# Fitting a helical minibinder to an anti-sigma factor antagonist

An exposed hydrophobic patch poses a problem of fit: a binder must cover its nonpolar side chains without crowding them, while accommodating the polar groups around them. The target here, an anti-sigma factor antagonist from an Actinomycetes bacterium, offers such a site, mostly helical and rich in leucine, isoleucine and phenylalanine. All structures are computed, and every verdict on binding is a prediction drawn from scoring a modelled interface, not a measurement.

Target sequence: MPEQLLKGGNGRLGSTAQFRIEDESQKGVGALLSAYGELDLHVAPELQDLIDSVADEGVKLIVLDLSEVTFIDSMAFGVLLRAVTRLRRSGGDVRLVVPSPELRRIFEITLLDQFFSLDSTREEAYARAVPSD

Starting binder, 94 residues: MFDEELEKIIELFKEIKDNDDVYDEMREQFEEFKKRAKKKGNKEIDYILDPIENRIGMLFVLEEFEDDEGFNELAEKLFKELQSDLKYLLKLLQ

Here is the predicted structure of the unmutated complex.
Amino acid sequence: MPEQLLKGGNGRLGSTAQFRIEDESQKGVGALLSAYGELDLHVAPELQDLIDSVADEGVKLIVLDLSEVTFIDSMAFGVLLRAVTRLRRSGGDVRLVVPSPELRRIFEITLLDQFFSLDSTREEAYARAVPSD
Amino acid sequence: MFDEELEKIIELFKEIKDNDDVYDEMREQFEEFKKRAKKKGNKEIDYILDPIENRIGMLFVLEEFEDDEGFNELAEKLFKELQSDLKYLLKLLQ
Repeated sequence: MPEQLLKGGNGRLGSTAQFRIEDESQKGVGALLSAYGELDLHVAPELQDLIDSVADEGVKLIVLDLSEVTFIDSMAFGVLLRAVTRLRRSGGDVRLVVPSPELRRIFEITLLDQFFSLDSTREEAYARAVPSD
Repeated sequence: MFDEELEKIIELFKEIKDNDDVYDEMREQFEEFKKRAKKKGNKEIDYILDPIENRIGMLFVLEEFEDDEGFNELAEKLFKELQSDLKYLLKLLQ
């Protein structure tokens, strides 16, 4: 079995974890995007396209919920870095919901916990001050 | 020899800038190295390989942001940690 298939199944025995991302945005605050499965080089373009589409609409705040994400590789981190850089230049932000200690460790290993707000719940991410309109 | 193989992987990393083909070759070489290293059956090797792989990948991504002083400082810190981990890994493989 190819190693990519094994990594794709890290959240489940003997099967491939399905990547998906959902727009769960509610009016008035910004975008809420929920990601599931493994965020790697194969799905990084899809993640990039969705974030860019949301940002092109003029959204100032993106909350990305990673609660159901089981793995992130460097290519997916690249998407997150481009997103936060883009949003902060326009006075916005990208905030991450990362309740998993294992996923938080990856952010710490890459030192990206210094660049992102890592919250444990959507409520915490929303409670941070929204950048000025 | 493991140390020669790791040196090759590090040299491929230095060549990654602006060339996706070199990145693919580096990933392939590291995956083959990882398979052979894991055959030693030492759990400590398994534990150190994960942060090593993550740091190599992030260093590649940070080349995109080379104009940013903050990301350059991050890259320097990551490279030092990578070198330290690789030295420890070589010790485990001997």

The binder meets the target through its helices 3 and 4 and the loop between them. Each variant is built on, and compared with, the best design so far, called the template. Swaps always refer to the binder, and target residues are marked as such.

## 1. D50W/F65K/L74R/L78Y

In helix 3, D50 forms a salt bridge with target R105, while F65 in the loop rests against target L81 and R82. In helix 4, L74 touches target L111 and F115, and L78 touches target T110 and L111.

The modelled interface deteriorates sharply, and the starting design remains the template. The variant cannot be placed reliably on the target. Removing a salt bridge and putting charges on nonpolar surface are both plausible causes.

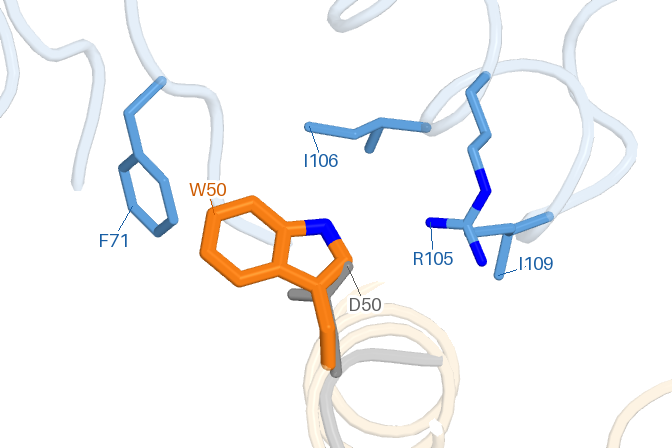
D50W laid onto the earlier pose near target R105, I106 and I109, with the old side chain gray, the new one orange and target residues blue. Here and below, any dashes link polar atoms that lie close in one sampled model; some don't hold up in repeat predictions, and the text doesn't count them.

## 2. E31D

E31 lies in helix 2 and has no lasting contact with the target.

The swap is predicted to be neutral and is not kept. D31 makes no steady contact either, so shortening this acid probably changes nothing the target encounters.

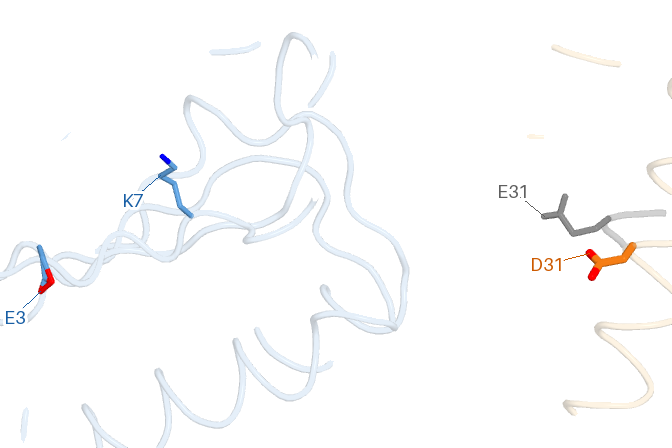
E31D, shown with target E3 and K7.

## 3. N54L

N54, in helix 3, only grazes target I106, I109 and T110.

The modelled interface improves, and this variant becomes the template. L54 settles against target I106 and I109. An amide is costly to strip of water unless it finds hydrogen-bond partners, which isoleucine side chains cannot supply. Leucine is similar in size and probably succeeds by offering them a nonpolar surface.

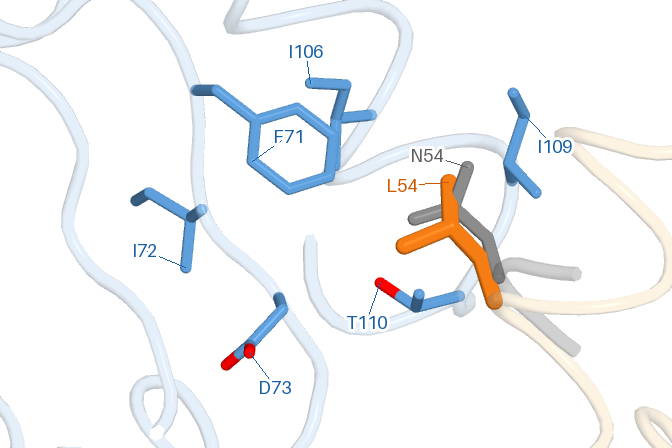
N54L, shown with target I106, I109 and T110.

## 4. L54I

The newly installed L54, in contact with target I106 and I109, becomes its isomer.

The two are about level by the score, so leucine stays. The binder repositions, I54 retains only target I109, and V61 loses target M75. The prediction appears to tolerate either branching pattern at position 54.

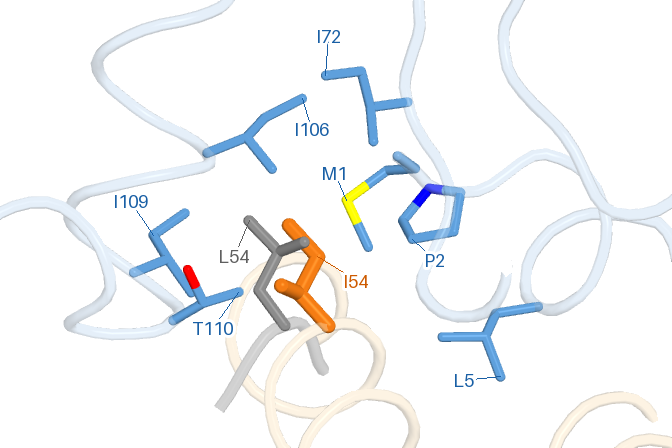
L54I, shown with target I106, I109 and T110.

## 5. R55F/V61Q/F65Y/L74F

In the template, R55 lies against target I109 and hydrogen-bonds to its backbone. V61, further along helix 3, touches target S74 and M75. F65 covers target L81 and R82, and L74 covers target L111 and F115.

The combination is predicted to be strongly deleterious and is dropped. No dependable binding arrangement emerges. Phenylalanine cannot replace arginine's side-chain hydrogen bond, but any of the swaps could contribute.

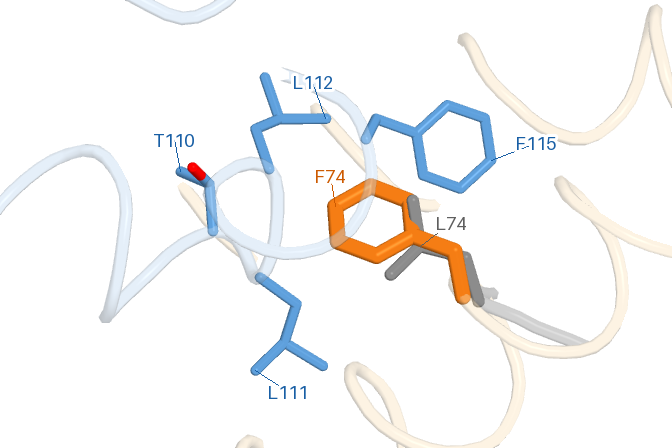
L74F laid onto the earlier pose beside target L111, L112 and F115.

## 6. R55V/F71R/L74I/K77R

R55 holds target I109. In helix 4, F71 sits against target L81 and F115, L74 meets target L111 and F115, and K77 brushes target L111 and Q114.

This variant is far inferior by the score, and the template stands. Its position on the target is uncertain. Losing R55 and placing a charge between hydrophobic residues at position 71 are likelier culprits than the two conservative swaps, though none is isolated here.

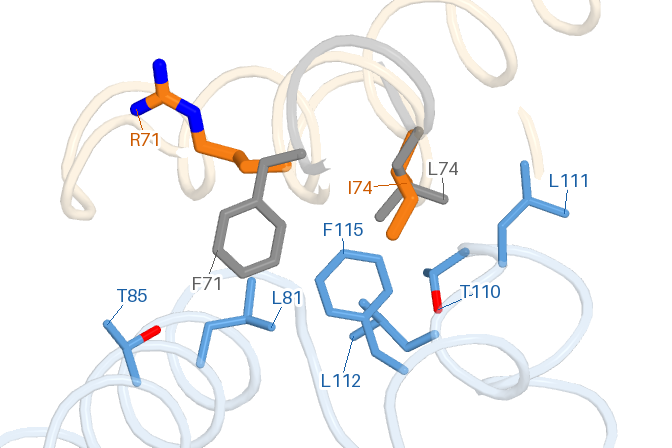
L74I and F71R laid onto the earlier pose near target L81, L111 and F115.

## 7. V61F/E64Y/F65L/G70Q

V61 touches target S74 and M75, E64 forms a salt bridge with target R82, and F65 spans target L81 and R82. G70, in helix 4, is only just within reach of target F115.

The modelled interface deteriorates greatly, so the swaps are discarded. The binder moves: F61 merely skims target S74 and G78, Y64 has no steady partner, and L65 keeps only target R82. Q70 does gain target F115. The rings at 61 and 64 make less contact than the smaller residues they replace, suggesting a poorer overall fit.

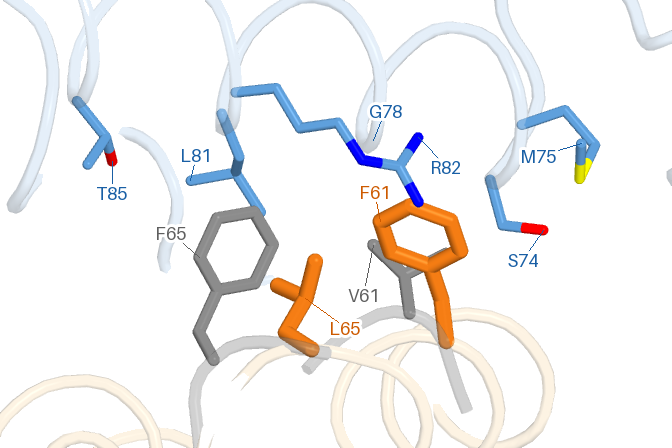
V61F and F65L, shown with target S74, G78, L81 and R82.

## 8. E64L

Here E64, which lies along target R82 and pairs with its charge, changes alone.

The predicted effect is neutral, and the template keeps glutamate. L64 gives up the salt bridge and touches target M75 instead. Either the new contact compensates, or the ion pair is worth little, as is common where water competes for both charges.

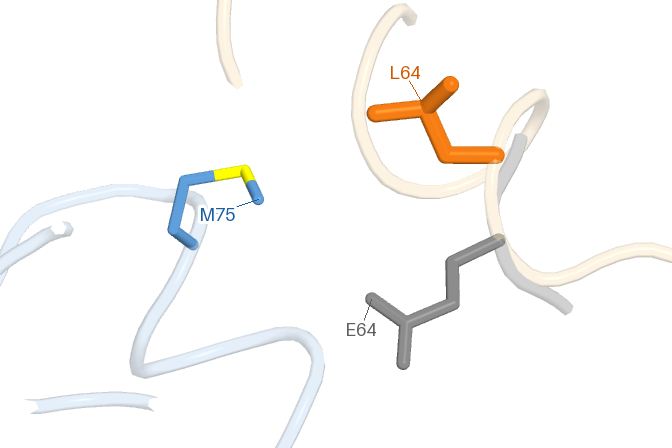
E64L beside target M75, with the old binder laid onto the new pose.

## 9. R55F

This time R55, with its contact and backbone hydrogen bond to target I109, is the only residue replaced.

The variant is inferior by the score, and arginine stays. F55 still touches target I109 but cannot donate the hydrogen bond. Nearby, L54 trades target I109 for target S74, F77 and T110, M58 loses target T110, and V61 loses target M75. Arginine may therefore help hold helix 3 in register.

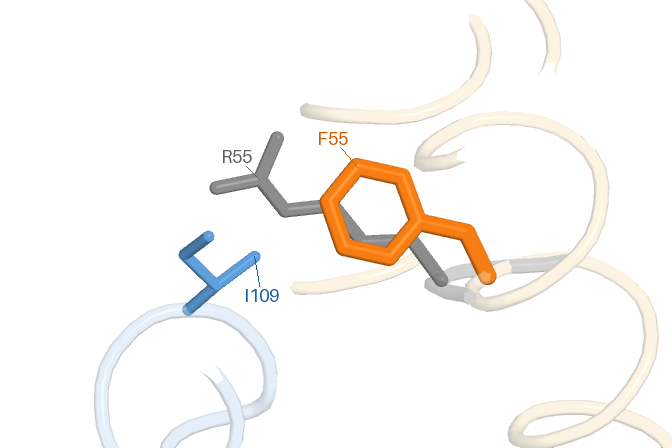
R55F, shown with target I109.

## 10. P51F/R55V/L62Y/K77Y

P51 and R55, a turn apart in helix 3, both touch target I109. L62 has slight contact with target L81, and K77 with target L111 and Q114.

The set is predicted to be highly deleterious and is not adopted. The model finds no trustworthy placement. R55 is again missing, and the added aromatic rings may also crowd the interface.

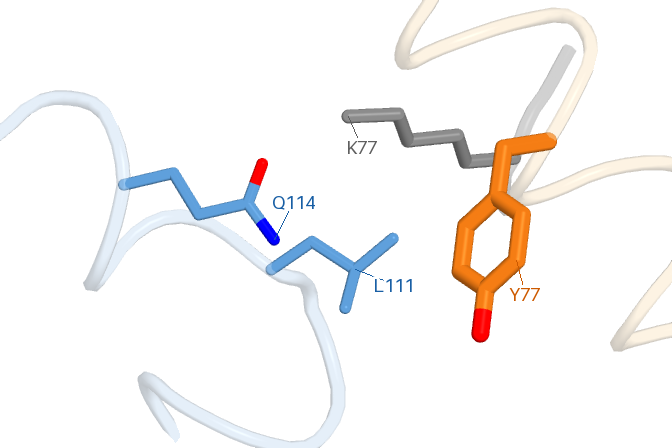
K77Y laid onto the earlier pose beside target L111 and Q114.

## 11. L6I/Y23K/K43E/P51K

L6 in helix 1 and K43 in helix 3 have no steady target partners. Y23 in helix 2 grazes target M75, and P51 rests on target I109.

The modelled interface improves, making this the new template. K51 keeps the contact with target I109, presumably through its methylene groups. I6, K23 and E43 make no lasting contact, and V61 loses target M75. The contacts do not explain the gain. Replacing proline may regularize helix 3, or the altered charges may help, but no swap can be credited individually.

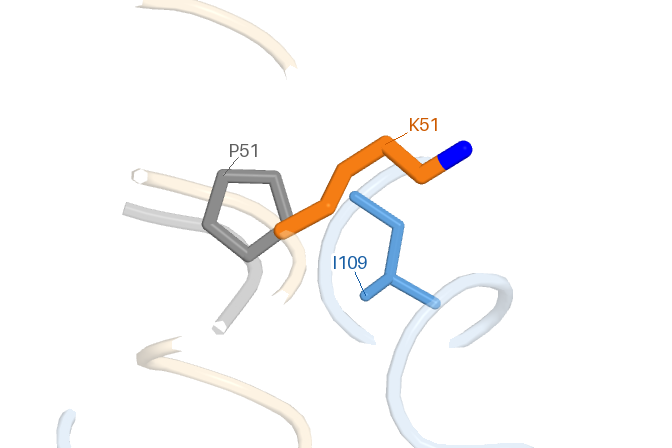
P51K, shown with target I109.

## 12. M58T

M58 extends from helix 3 to target F77, L81, T110 and L112.

The modelled interface is essentially unchanged, and methionine remains. The shorter T58 holds only target T110 and L112, while L54 picks up target T110. Methionine's long reach seems dispensable, perhaps because its neighbour partly compensates.

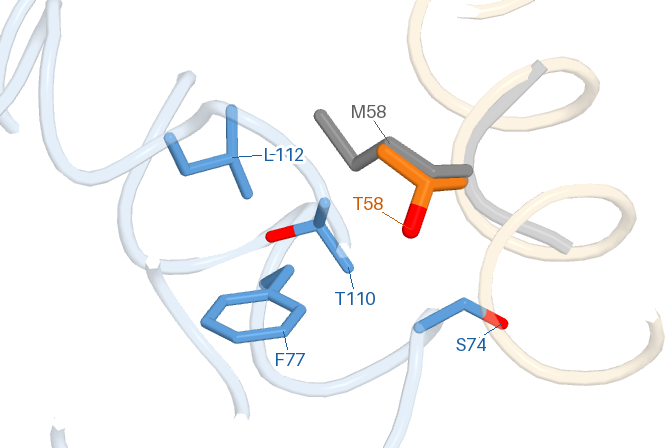
M58T near target F77, T110 and L112, with the old binder laid onto the new pose.

## 13. R55Y/F71H/L74H/L78F

R55 grips target I109. Along helix 4, F71 meets target L81 and F115, L74 now meets just target L111, and L78 meets target T110 and L111.

By the score, the result is far inferior, and the template is retained. No convincing complex forms in the model. Beyond the loss of R55, polar histidines probably make poor partners for the target's leucines and phenylalanine.

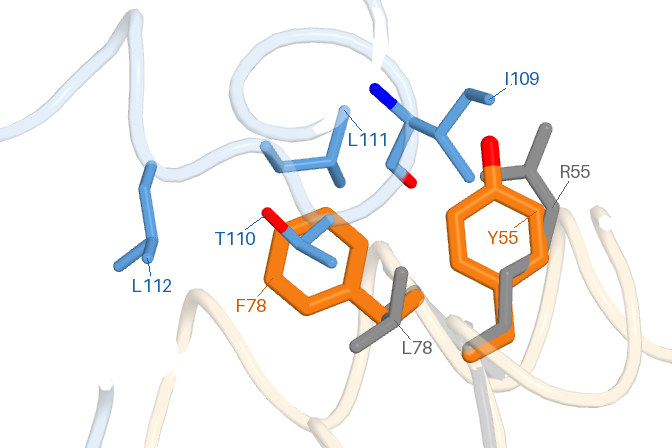
L78F and R55Y laid onto the earlier pose near target I109, T110 and L111.

## 14. L54M/R55F/F65E/F71L

L54 touches target I106 and I109, and R55 also holds target I109. F65 and F71 share target L81, reaching target R82 and F115 respectively.

These swaps are predicted to be severely deleterious together and are set aside. M54 moves to target D73, S74 and F77, and F55 to target T110, so both abandon target I109. L71 touches target L81, T85 and F115. E65 forms a salt bridge with target R82 in place of E64 but loses target L81, and E66 pairs with target R89. The new ion pairs apparently cannot offset the displaced hydrophobic contacts.

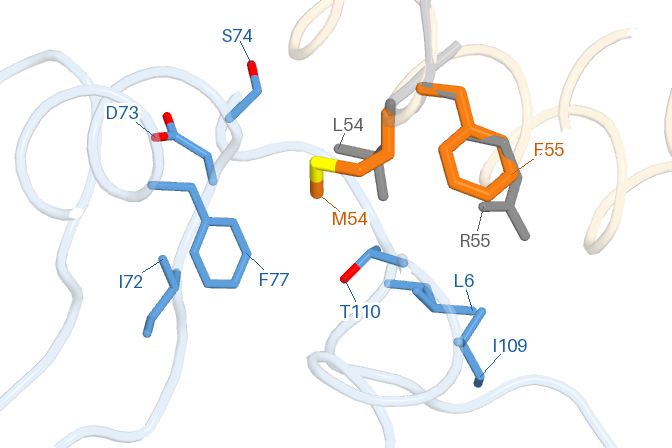
L54M and R55F near target S74, F77, I109 and T110, with the old binder laid onto the new pose.

## 15. G57T/V61L/F71K/L74K

In helix 3, G57 skims target S74 and V61 rests against it. F71 and L74 together cover target L81, L111 and F115.

The modelled interface deteriorates drastically, leaving the template in place. The binder's position can no longer be predicted with confidence. Lysines on the hydrophobic patch would be costly to bury, and larger residues beside target S74 may push helix 3 away.

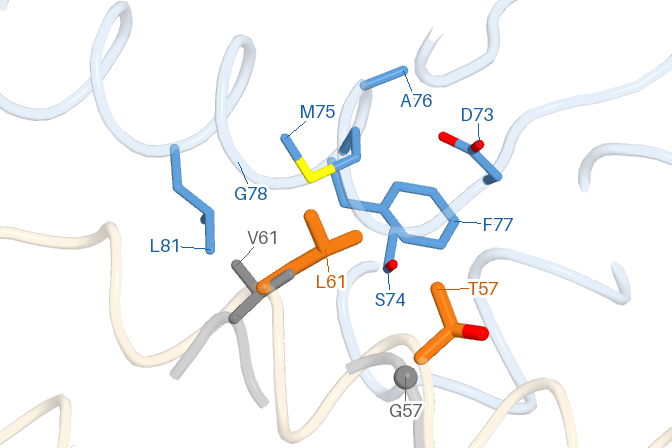
V61L and G57T laid onto the earlier pose near target S74, M75 and G78.

## 16. L74W

L74, whose partner is target L111, becomes the largest aromatic residue.

The swap is predicted to be deleterious, so leucine stays. W74 reaches target L81, L111, L112 and F115 and hydrogen-bonds to the backbone of target T110, while K77 loses a hydrogen bond to target Q114. The richer contacts do not account for the outcome, although the bulky indole may strain the fit of helix 4.

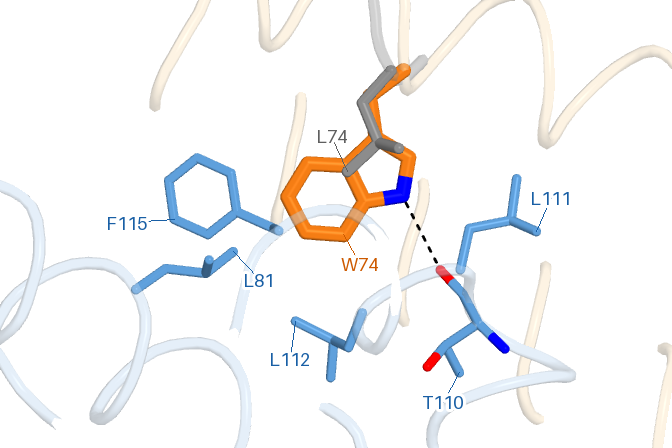
L74W, shown with target L81, T110, L111, L112 and F115.

## 17. R55H/F71Y/L74Q/L78Y

R55 engages target I109, while F71, L74 and L78 form a nonpolar stripe across target L81, F115, L111 and T110.

The variant is markedly inferior by the score and is not carried forward. Hydrogen bonds abound: H55 to the backbone of target I109, Y71 to target T85, Q74 to the backbone of target T110 and L111, and Y78 to that of target T110. However, L54 leaves target I106 and I109, and positions 58 and 71 both lose target L81. Bonds that merely replace those with water probably cannot repay the lost hydrophobic packing.

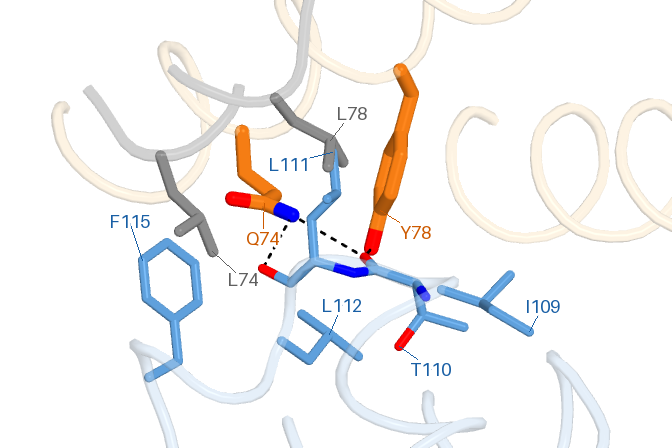
L74Q and L78Y, shown with target T110, L111 and F115.

## 18. M58T/E64Q/F71L/L74I

M58 touches target F77, L81, T110 and L112, and E64 pairs with target R82. F71 lies against target L81 and F115, and L74 against target L111.

The combination is predicted to be beneficial and becomes the template. T58 keeps target T110 and L112, Q64 only brushes target R82, and L71 preserves the partners F71 had. I74 spreads over target L111, Q114 and F115. Elsewhere, E81 gains target L111, and L54 exchanges target I106 for target T110.

Smaller side chains may let the helices seat more snugly, though no single swap earns the credit. M58T alone is neutral, and F71L and L74I each appear earlier in much poorer variants, both of which also lack R55.

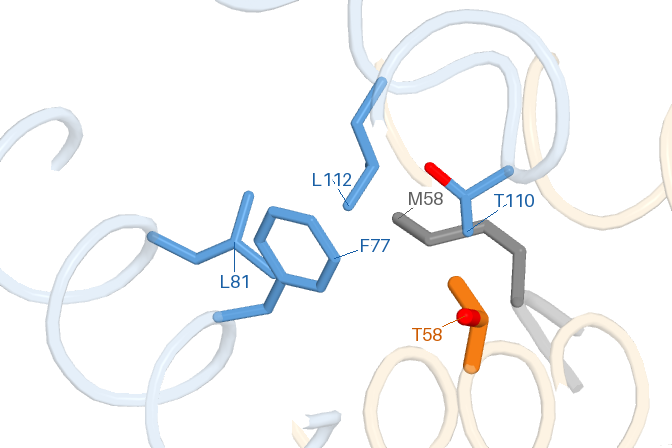
M58T, shown with target F77, L81, T110 and L112.

## The resulting design

Variant 18 is the best overall. It carries L6I/Y23K/K43E/P51K/N54L/M58T/E64Q/F71L/L74I, has a confidently modelled interface, and is far superior to the start by the score.

Final binder: MFDEEIEKIIELFKEIKDNDDVKDEMREQFEEFKKRAKKKGNEEIDYILDKIELRIGTLFVLEQFEDDEGLNEIAEKLFKELQSDLKYLLKLLQ

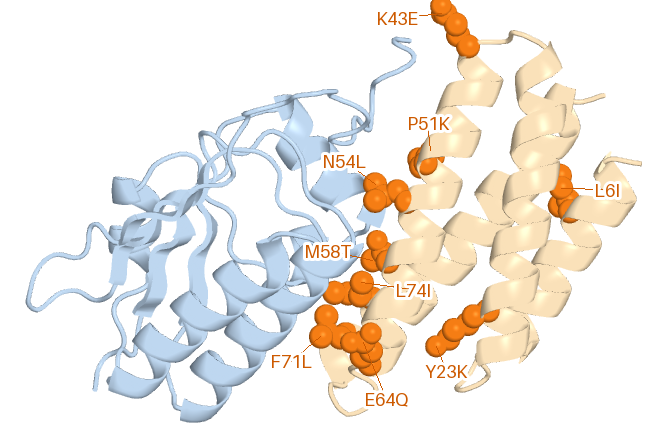
The whole final complex, with the target pale blue, the binder pale orange and side chains that differ from the start as orange spheres.

## What this target wants from a binder

On helix 3, the predictions favor a branched aliphatic residue at 54, facing target I109, and arginine at 55 to touch that residue and bond to its backbone. Every variant lacking R55 fares worse, although only R55F tests this alone. Lysine at 51 also fits against target I109. Position 58 accepts threonine or methionine against target T110 and L112, and the best design keeps small residues, G57 and V61, near target S74.

In the loop and helix 4, the predictions favor a moderately sized nonpolar surface: F65 over target L81 and R82, L71 between target L81 and F115, and I74 and L78 around target L111. Beside them, K77 hydrogen-bonds to target Q114 and E81 adds contact with target L111. The salt bridge from position 64 appears optional.

The predictions argue against tryptophan at 74 and, from combined swaps only, against charged or polar residues at 65, 71 and 74 and aromatic rings at 78. Extra hydrogen bonds and salt bridges are not expected to help when they come at the cost of covering target L81 and I109.